Nanobody recognition of a RelE family toxin

The target is a bacterial toxin of the RelE family.

Target sequence: MLFVETSLFTNLLSGYLSDDEYREFQTFIAENLDAGDVIRGSGGIRKIRWAAKGKGKRGGVRIIYYWQRVDSHIYLITLYAKNEMEDLSPAEIAALKRMVEAWNR

Starting nanobody, numbered sequentially rather than by an antibody scheme: EVQLVESGGGLVQPGGSLRLSCAASGFSLSGLQISWVRQAPGKGLEWIGRILIFSVLEYNPSLQSLVTISRDNSKNTLYLQMNSLRAEDTATYYCARAVPVGGRLGYWGQGTTVTVSS

Backbone model:
Amino acid sequence: MLFVETSLFTNLLSGYLSDDEYREFQTFIAENLDAGDVIRGSGGIRKIRWAAKGKGKRGGVRIIYYWQRVDSHIYLITLYAKNEMEDLSPAEIAALKRMVEAWNR
Amino acid sequence: EVQLVESGGGLVQPGGSLRLSCAASGFSLSGLQISWVRQAPGKGLEWIGRILIFSVLEYNPSLQSLVTISRDNSKNTLYLQMNSLRAEDTATYYCARAVPVGGRLGYWGQGTTVTVSS
């Protein structure tokens, strides 16, 4: 199992999750790869809610990821707190689909 | 603390160009959806456009040929480039961040005023 962070995810991460929280998430998702809800029209990208005490606090964070079955990779794409962003727009979903297509080539 | 601070406004002649800035603090612009809006004196709000995550851009179709939105992540700053300015572009320009509840624009800067006049 390999975790692949996008540059966006890496740059945002410490603002949302402590090292311990992130390690806990990685352990959970490695054992529960399909736990997140598939974003319709994204080509299989998932959204999962995760608890975070030190940042967005009570609402937790949303983590956007893609499980690439063929190579056993988990692509960690972005994250945000519940109170920071509405759902992804159709244009953002289309961008995610293009990213998945590029990774599967 | 979440803040958005607009700058770069001023007096410009018709046909001129101007670049506005929106400096963000307390959050990262790169992971969120941010809009530019304007309000001409005595008028309602007019949506100009927004930047989405992954640098996806959306524009008001009536303004699309006149404006360009961009972001510099290293400075946590959003830009609005305006070209071929007309007197009707005189307004206070704001950048704004939506909040999930109701989808309304919830965090606003103080605005920067652009006056297009000969």
């Amino acid at each position: 199992m390999l975790f692949v962070e996008t540059s966006l995810f890496t740059n945002l991460l410490s603002g949302y999750l402590s090292d311990d929280e992130y390690r806990e998430f990685q352990t959970f998702i490695a054992e529960n790869l399909d736990a997140g809800d598939v974003i319709r029209g994204s080509g299989g990208i998932r959204k999962i809610r995760w608890a975070a005490k030190g940042k967005g606090k009570r609402g937790g964070v949303r983590i956007i990821y893609y499980w690439q079955r063929v190579d056993s990779h988990i692509y960690l794409i972005t994250l945000y707190a519940k109170n920071e962003m509405e759902d992804l727009s159709p244009a953002e979903i289309a961008a995610l689909k293009r990213m998945v297509e590029a990774w599967n080539r | 603390e979440v803040q958005l601070v607009e700058s770069g406004g001023g007096l410009v002649q018709p046909g001129g160009s101007l670049r506005l800035s929106c400096a963000a603090s307390g959050f990262s612009l790169s992971g969120l959806q941010i809009s530019w809006v304007r309000q001409a004196p005595g008028k309602g709000l007019e949506w100009i456009g927004r930047i989405l995550i992954f640098s996806v851009l959306e524009y008001n179709p009536s303004l699309q040929s006149l404006v360009t939105i961009s972001r510099d992540n290293s400075k946590n700053t959003l830009y609005l480039q305006m070209n071929s300015l007309r007197a009707e572009d005189t307004a206070t320009y704001y950048c704004a961040r939506a909040v999930p509840v109701g989808g309304r624009l919830g965090y606003w800067g103080q605005g920067t005023t652009v006056t297009v006049s000969s």

All structures and effects on binding are computed rather than measured, with each outcome reflecting how a prediction model scores the interface.

1. The replacement G103N adds an amide side chain in the binder's CDR3, where glycine has no consistent contact with the target. The modelled interface is essentially unchanged, and the starting design remains the incumbent, the best so far. N103 only grazes target E86, probably too lightly to matter.

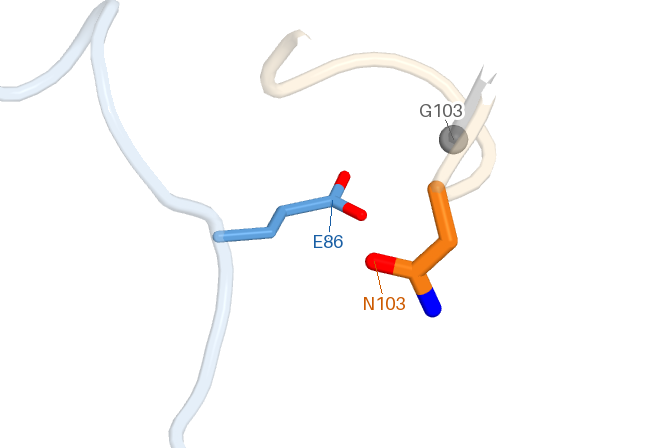
G103N near target E86, with the old residue in gray, the new one in orange and target residues in blue. Here and below, any dashes link polar atoms that lie close in one sampled model; a bond that most other predictions lack is treated as absent in the text.

2. Also in CDR3, P100H replaces a proline that rests against target N83 and M85. The variant scores about level with the incumbent and is set aside. Histidine lies against target E86 instead, apparently trading one contact patch for another of similar worth.

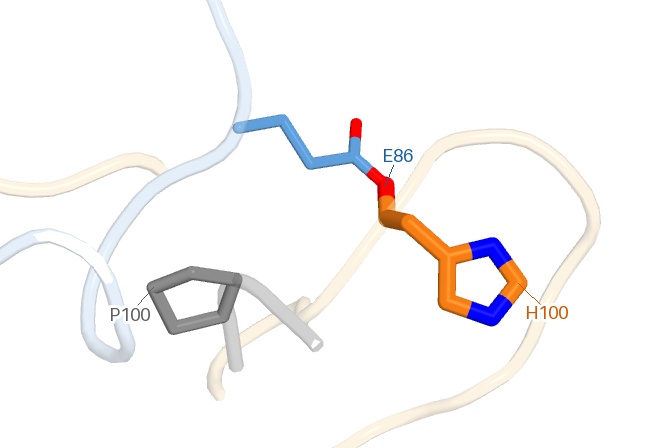
P100H beside target E86, with the old binder laid onto the new pose.

3. This variant combines Q33M in CDR1 with I53F and V56F in CDR2. Binder Q33 and I53 both contact target M85 and hydrogen-bond to E92, I53 through the backbone. I53 also meets target L88, while V56 skims A91 and A95. The modelled interface deteriorates, and no reliable pose emerges. Methionine cannot reproduce glutamine's hydrogen bond, and the rings may crowd the site, but these effects cannot be separated.

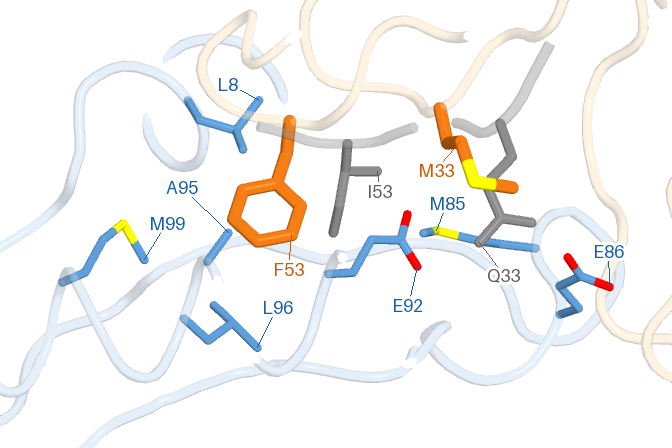
I53F and Q33M among target residues including M85, E92 and L96.

4. I53V removes one carbon from the isoleucine that sits against target M85, L88 and E92. The modelled interface improves, and this variant becomes the incumbent. Valine gives up L88 but keeps the other contacts, including the backbone hydrogen bond to E92. The contacts alone do not explain the gain.

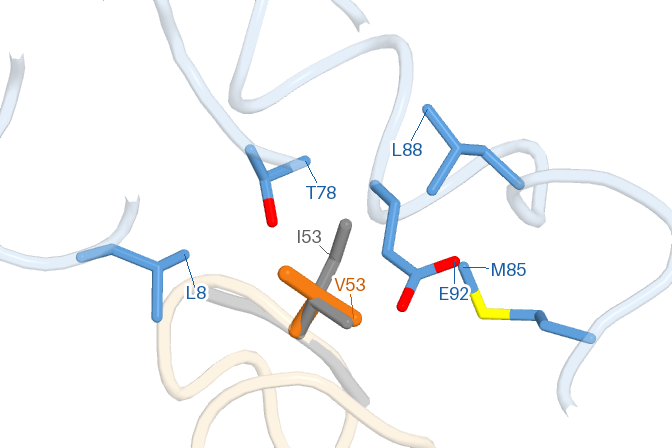
I53V with target L8, T78, M85, L88 and E92.

5. S30T in CDR1 accompanies L52V and F54Y in CDR2. Binder S30 brushes target L8 and L12, L52 leans on E92, and F54 nestles among L8, I77, E92, A95, L96 and M99. By the score the variant is far inferior, and its placement is uncertain. A tyrosine hydroxyl may be costly in these largely nonpolar surroundings, although either companion replacement could contribute.

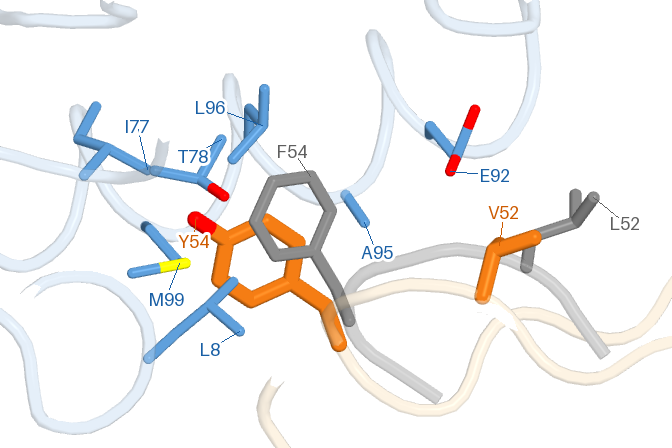
F54Y and L52V with target residues including L8, I77, E92 and L96.

6. S30D, G31A and L32N alter consecutive CDR1 positions. Binder S30 and G31 lightly touch target L8 and L12, G31 also grazes M85, and L32 rests on E84. The modelled interface deteriorates sharply, leaving no dependable pose. Added charge near target leucines, reduced backbone freedom and the loss of a hydrophobic side chain are all plausible causes.

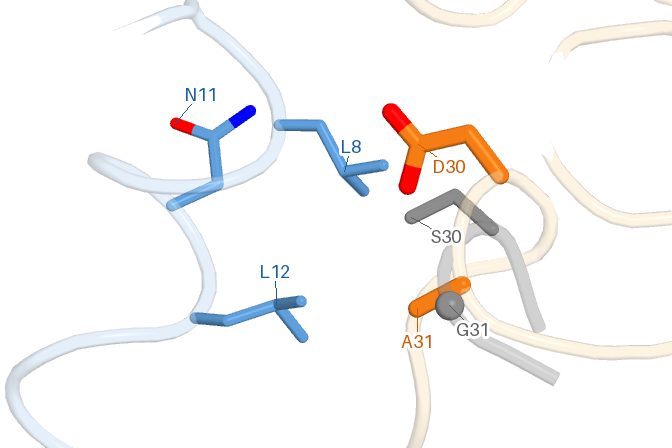
G31A and S30D near target L8, N11 and L12.

7. Q33Y puts an aromatic ring in place of the glutamine that contacts target M85 and hydrogen-bonds to E92. The result is far inferior by the score, and the binder cannot be placed with confidence. The rigid ring probably cannot fit beside M85 while presenting a hydrogen-bond donor to E92, as flexible glutamine does.

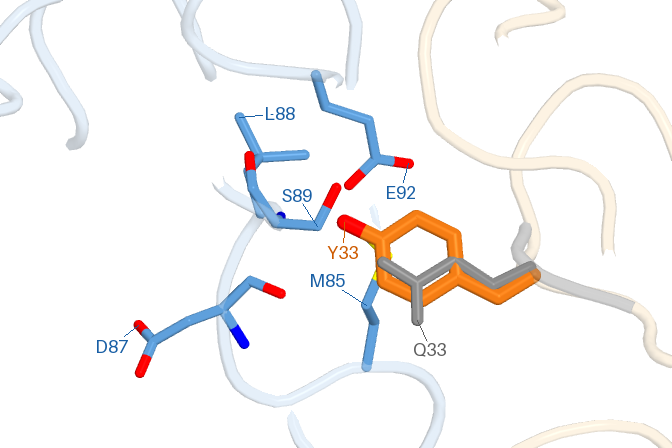
Q33Y near target M85, D87 and E92, with the variant laid onto the earlier design's pose.

8. S30N, V53L and R97E change one residue in each CDR. Binder S30 skims target L8 and L12, V53 engages M85 and E92, and R97 just reaches E84. A large deterioration of the modelled interface follows, with no trustworthy pose. The charge reversal at position 97 may repel the target's acidic stretch of E84, E86 and D87, though this variant does not isolate it.

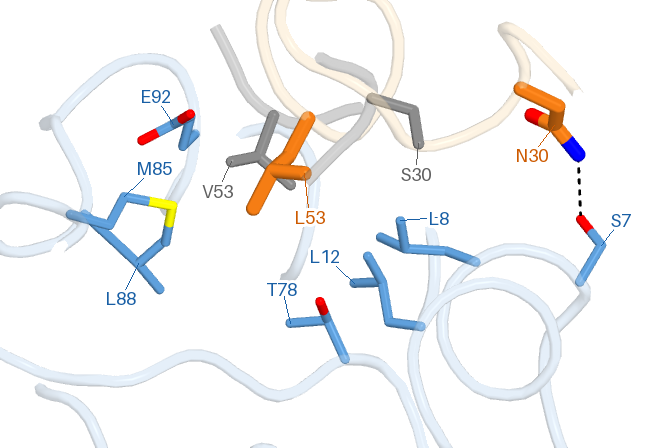
V53L and S30N with target residues including L8, L12, M85 and E92.

9. V53L alone lengthens the side chain facing target M85 and E92. The score hardly moves, so the incumbent keeps valine. Leucine preserves both contacts and the backbone hydrogen bond. This tolerance suggests that the previous variant's loss involves S30N, R97E or their combination with leucine.

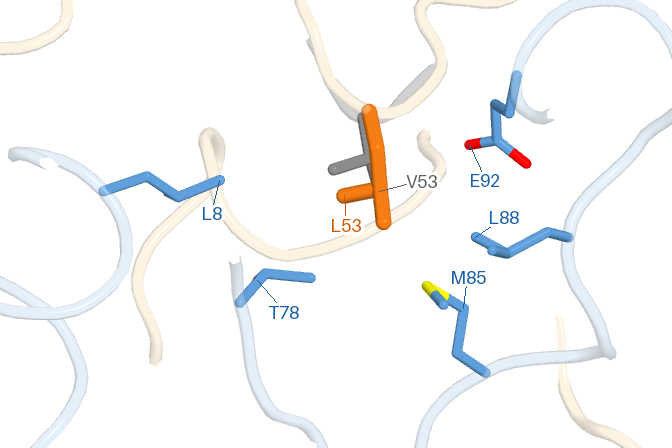
V53L with target L8, T78, M85, L88 and E92.

10. L32V shortens the CDR1 leucine that lies against target E84. The modelled interface deteriorates severely, and the pose becomes uncertain. That contact hardly accounts for so large an effect. A larger side chain may be needed here to support the loop, or valine's branching next to the backbone may distort it.

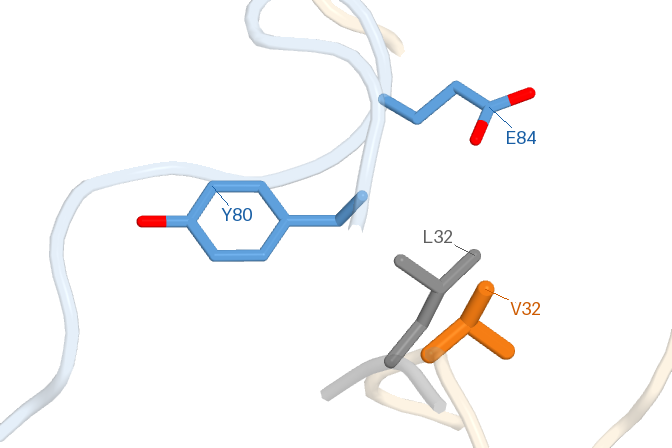
L32V near target Y80 and E84.

11. S28V, L32F and Q33R all fall in CDR1. Binder S28 grazes target L12, L32 meets E84, and Q33 contacts M85 and hydrogen-bonds to E92. The variant is far superior by the score and becomes the incumbent. V28 now packs against target N11 and L12, and F32 retains E84. R33 stays against M85, hydrogen-bonds to the D87 backbone and forms a salt bridge with E92. Elsewhere, binder F54 gains target T78 and L88, and binder P100 gains E84. Arginine's reach and positive charge seem well suited to this acidic site, as does valine's nonpolar surface to L12, but the credit belongs to the replacements as a set.

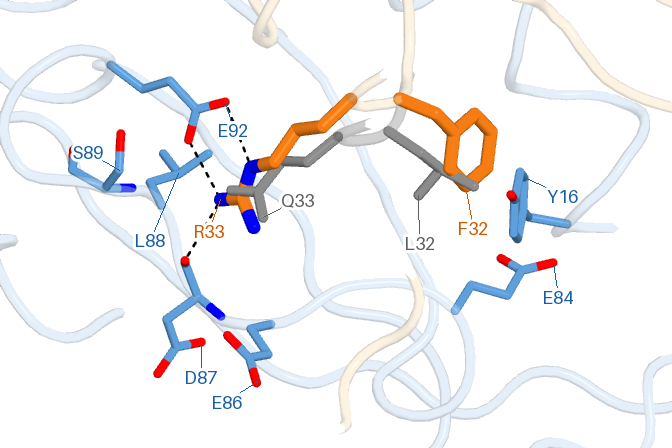
Q33R and L32F with target residues including E84, D87 and E92.

12. V56T in CDR2 joins G102F and G103T in CDR3. Binder V56 rests on target A91, G102 makes a backbone hydrogen bond to E86, and G103 brushes E86. The modelled interface deteriorates greatly. T56 only skims A91 and A95, and neither new CDR3 residue holds a consistent contact. Threonine probably suits the alanine surface less well, while the added side chains may together shift CDR3 away from E86.

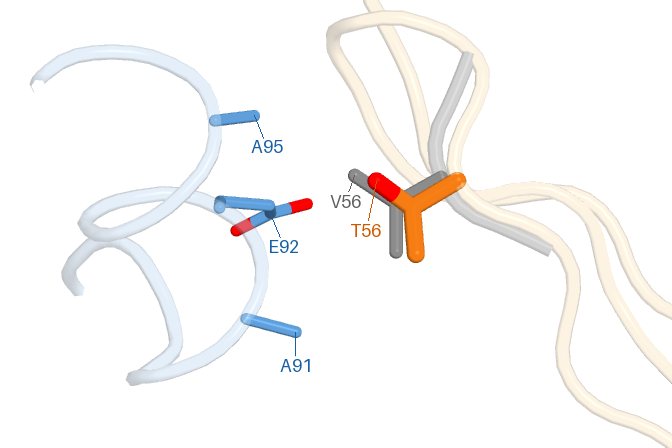
V56T beside target A91, E92 and A95.

13. S30T, now on its own, adds a methyl group to a serine in glancing contact with target L8. The variant is inferior by the score. Threonine touches L8 just as lightly, so the contacts offer no explanation; its branching may be less compatible with the shape of CDR1.

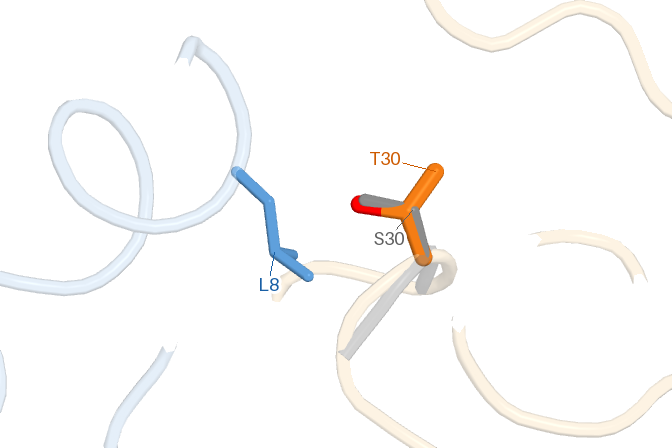
S30T beside target L8.

14. V53I restores the starting residue where valine contacts target M85 and E92. The modelled interface is neither clearly better nor worse, and valine stays. Isoleucine makes the same contacts and backbone hydrogen bond, which suggests that valine's earlier advantage depends on the surrounding sequence.

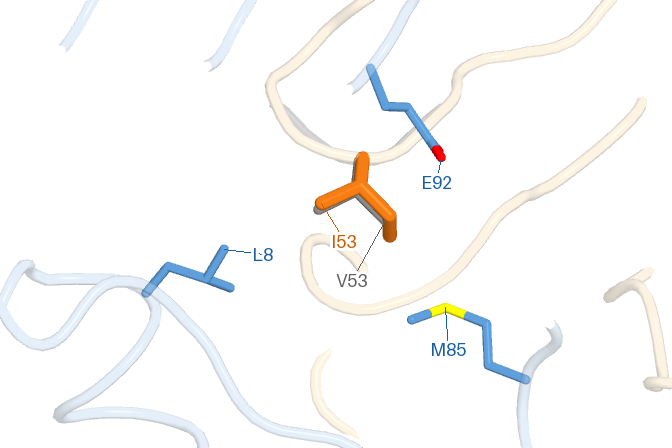
V53I with target L8, M85 and E92.

15. V101P replaces a CDR3 valine that only just reaches target E86. The modelled interface improves, and the variant takes over as incumbent. Proline's contact with E86 is equally slight, and binder F32 no longer rests on target E84. The benefit may be conformational: proline restricts the backbone and could position the following glycines for hydrogen bonding to E86.

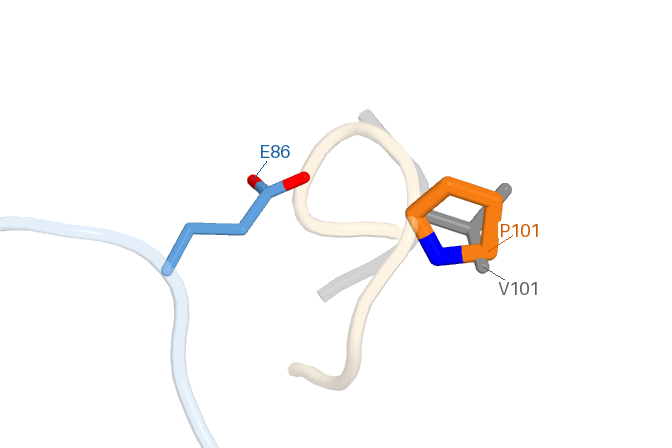
V101P beside target E86.

16. L52N and F54V in CDR2 come with G102Y in CDR3. Binder L52 leans on target E92, F54 lies among L8, I77, T78, L88, E92 and L96, and G102 has a backbone hydrogen bond to E86. By the score, the variant falls far below the incumbent. N52 still meets E92 and Y102 keeps the hydrogen bond, but V54 reaches only E92, A95 and L96. Binder V56 also loses its packing against A91, and G103 its backbone hydrogen bond to E86. An underfilled hydrophobic site is a likely cause, although F54V is not tested alone.

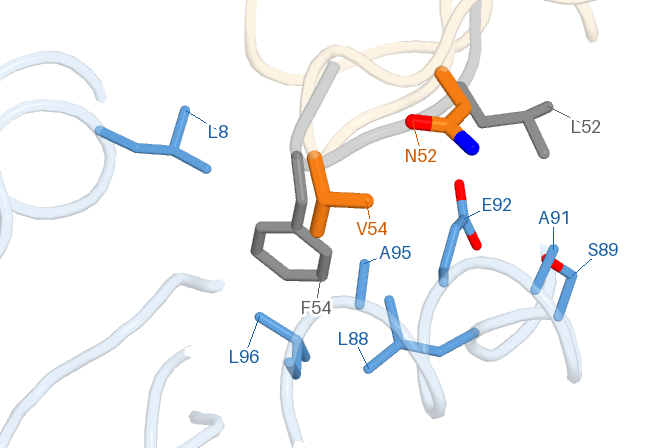
F54V and L52N with target residues including L8, L88, E92 and L96.

The best design overall carries S28V, L32F, Q33R, I53V and V101P. Its interface is confidently predicted and far superior to the starting one by the score.

Final sequence: EVQLVESGGGLVQPGGSLRLSCAASGFVLSGFRISWVRQAPGKGLEWIGRILVFSVLEYNPSLQSLVTISRDNSKNTLYLQMNSLRAEDTATYYCARAVPPGGRLGYWGQGTTVTVSS

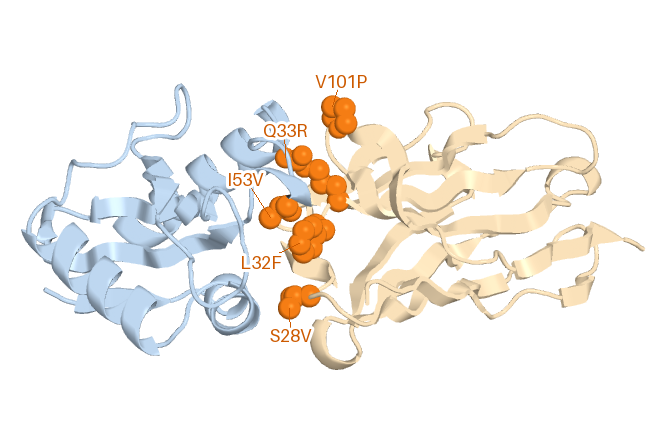
The final complex, with the target in pale blue, the binder in pale orange and side chains that differ from the start as orange spheres.

The predictions favor a binder that surrounds target M85 and E92 and covers the adjoining hydrophobic surface. In the preferred arrangement, a long, positively charged arginine at binder position 33 pairs with target E92 and hydrogen-bonds to the backbone of E86 and D87. Phenylalanine at 54 supplies a large nonpolar ring for target L8, I77, L88 and L96. Aliphatic residues at binder positions 28, 52, 53 and 56 extend the packing, with 53 accepting valine, leucine or isoleucine. Position 32 appears to need a sizeable hydrophobic residue, such as leucine or phenylalanine. In CDR3, P100 lies along target N83 to E86, proline is preferred to valine at 101, and G102 and G103 make backbone hydrogen bonds to E86.

The predictions disfavor threonine at binder position 30, valine at 32 and tyrosine at 33, each tested alone. With less certainty, because the evidence comes from combined replacements, they also argue against a smaller or more polar residue at 54, a negative charge at 97, and enlarging both 102 and 103 at once.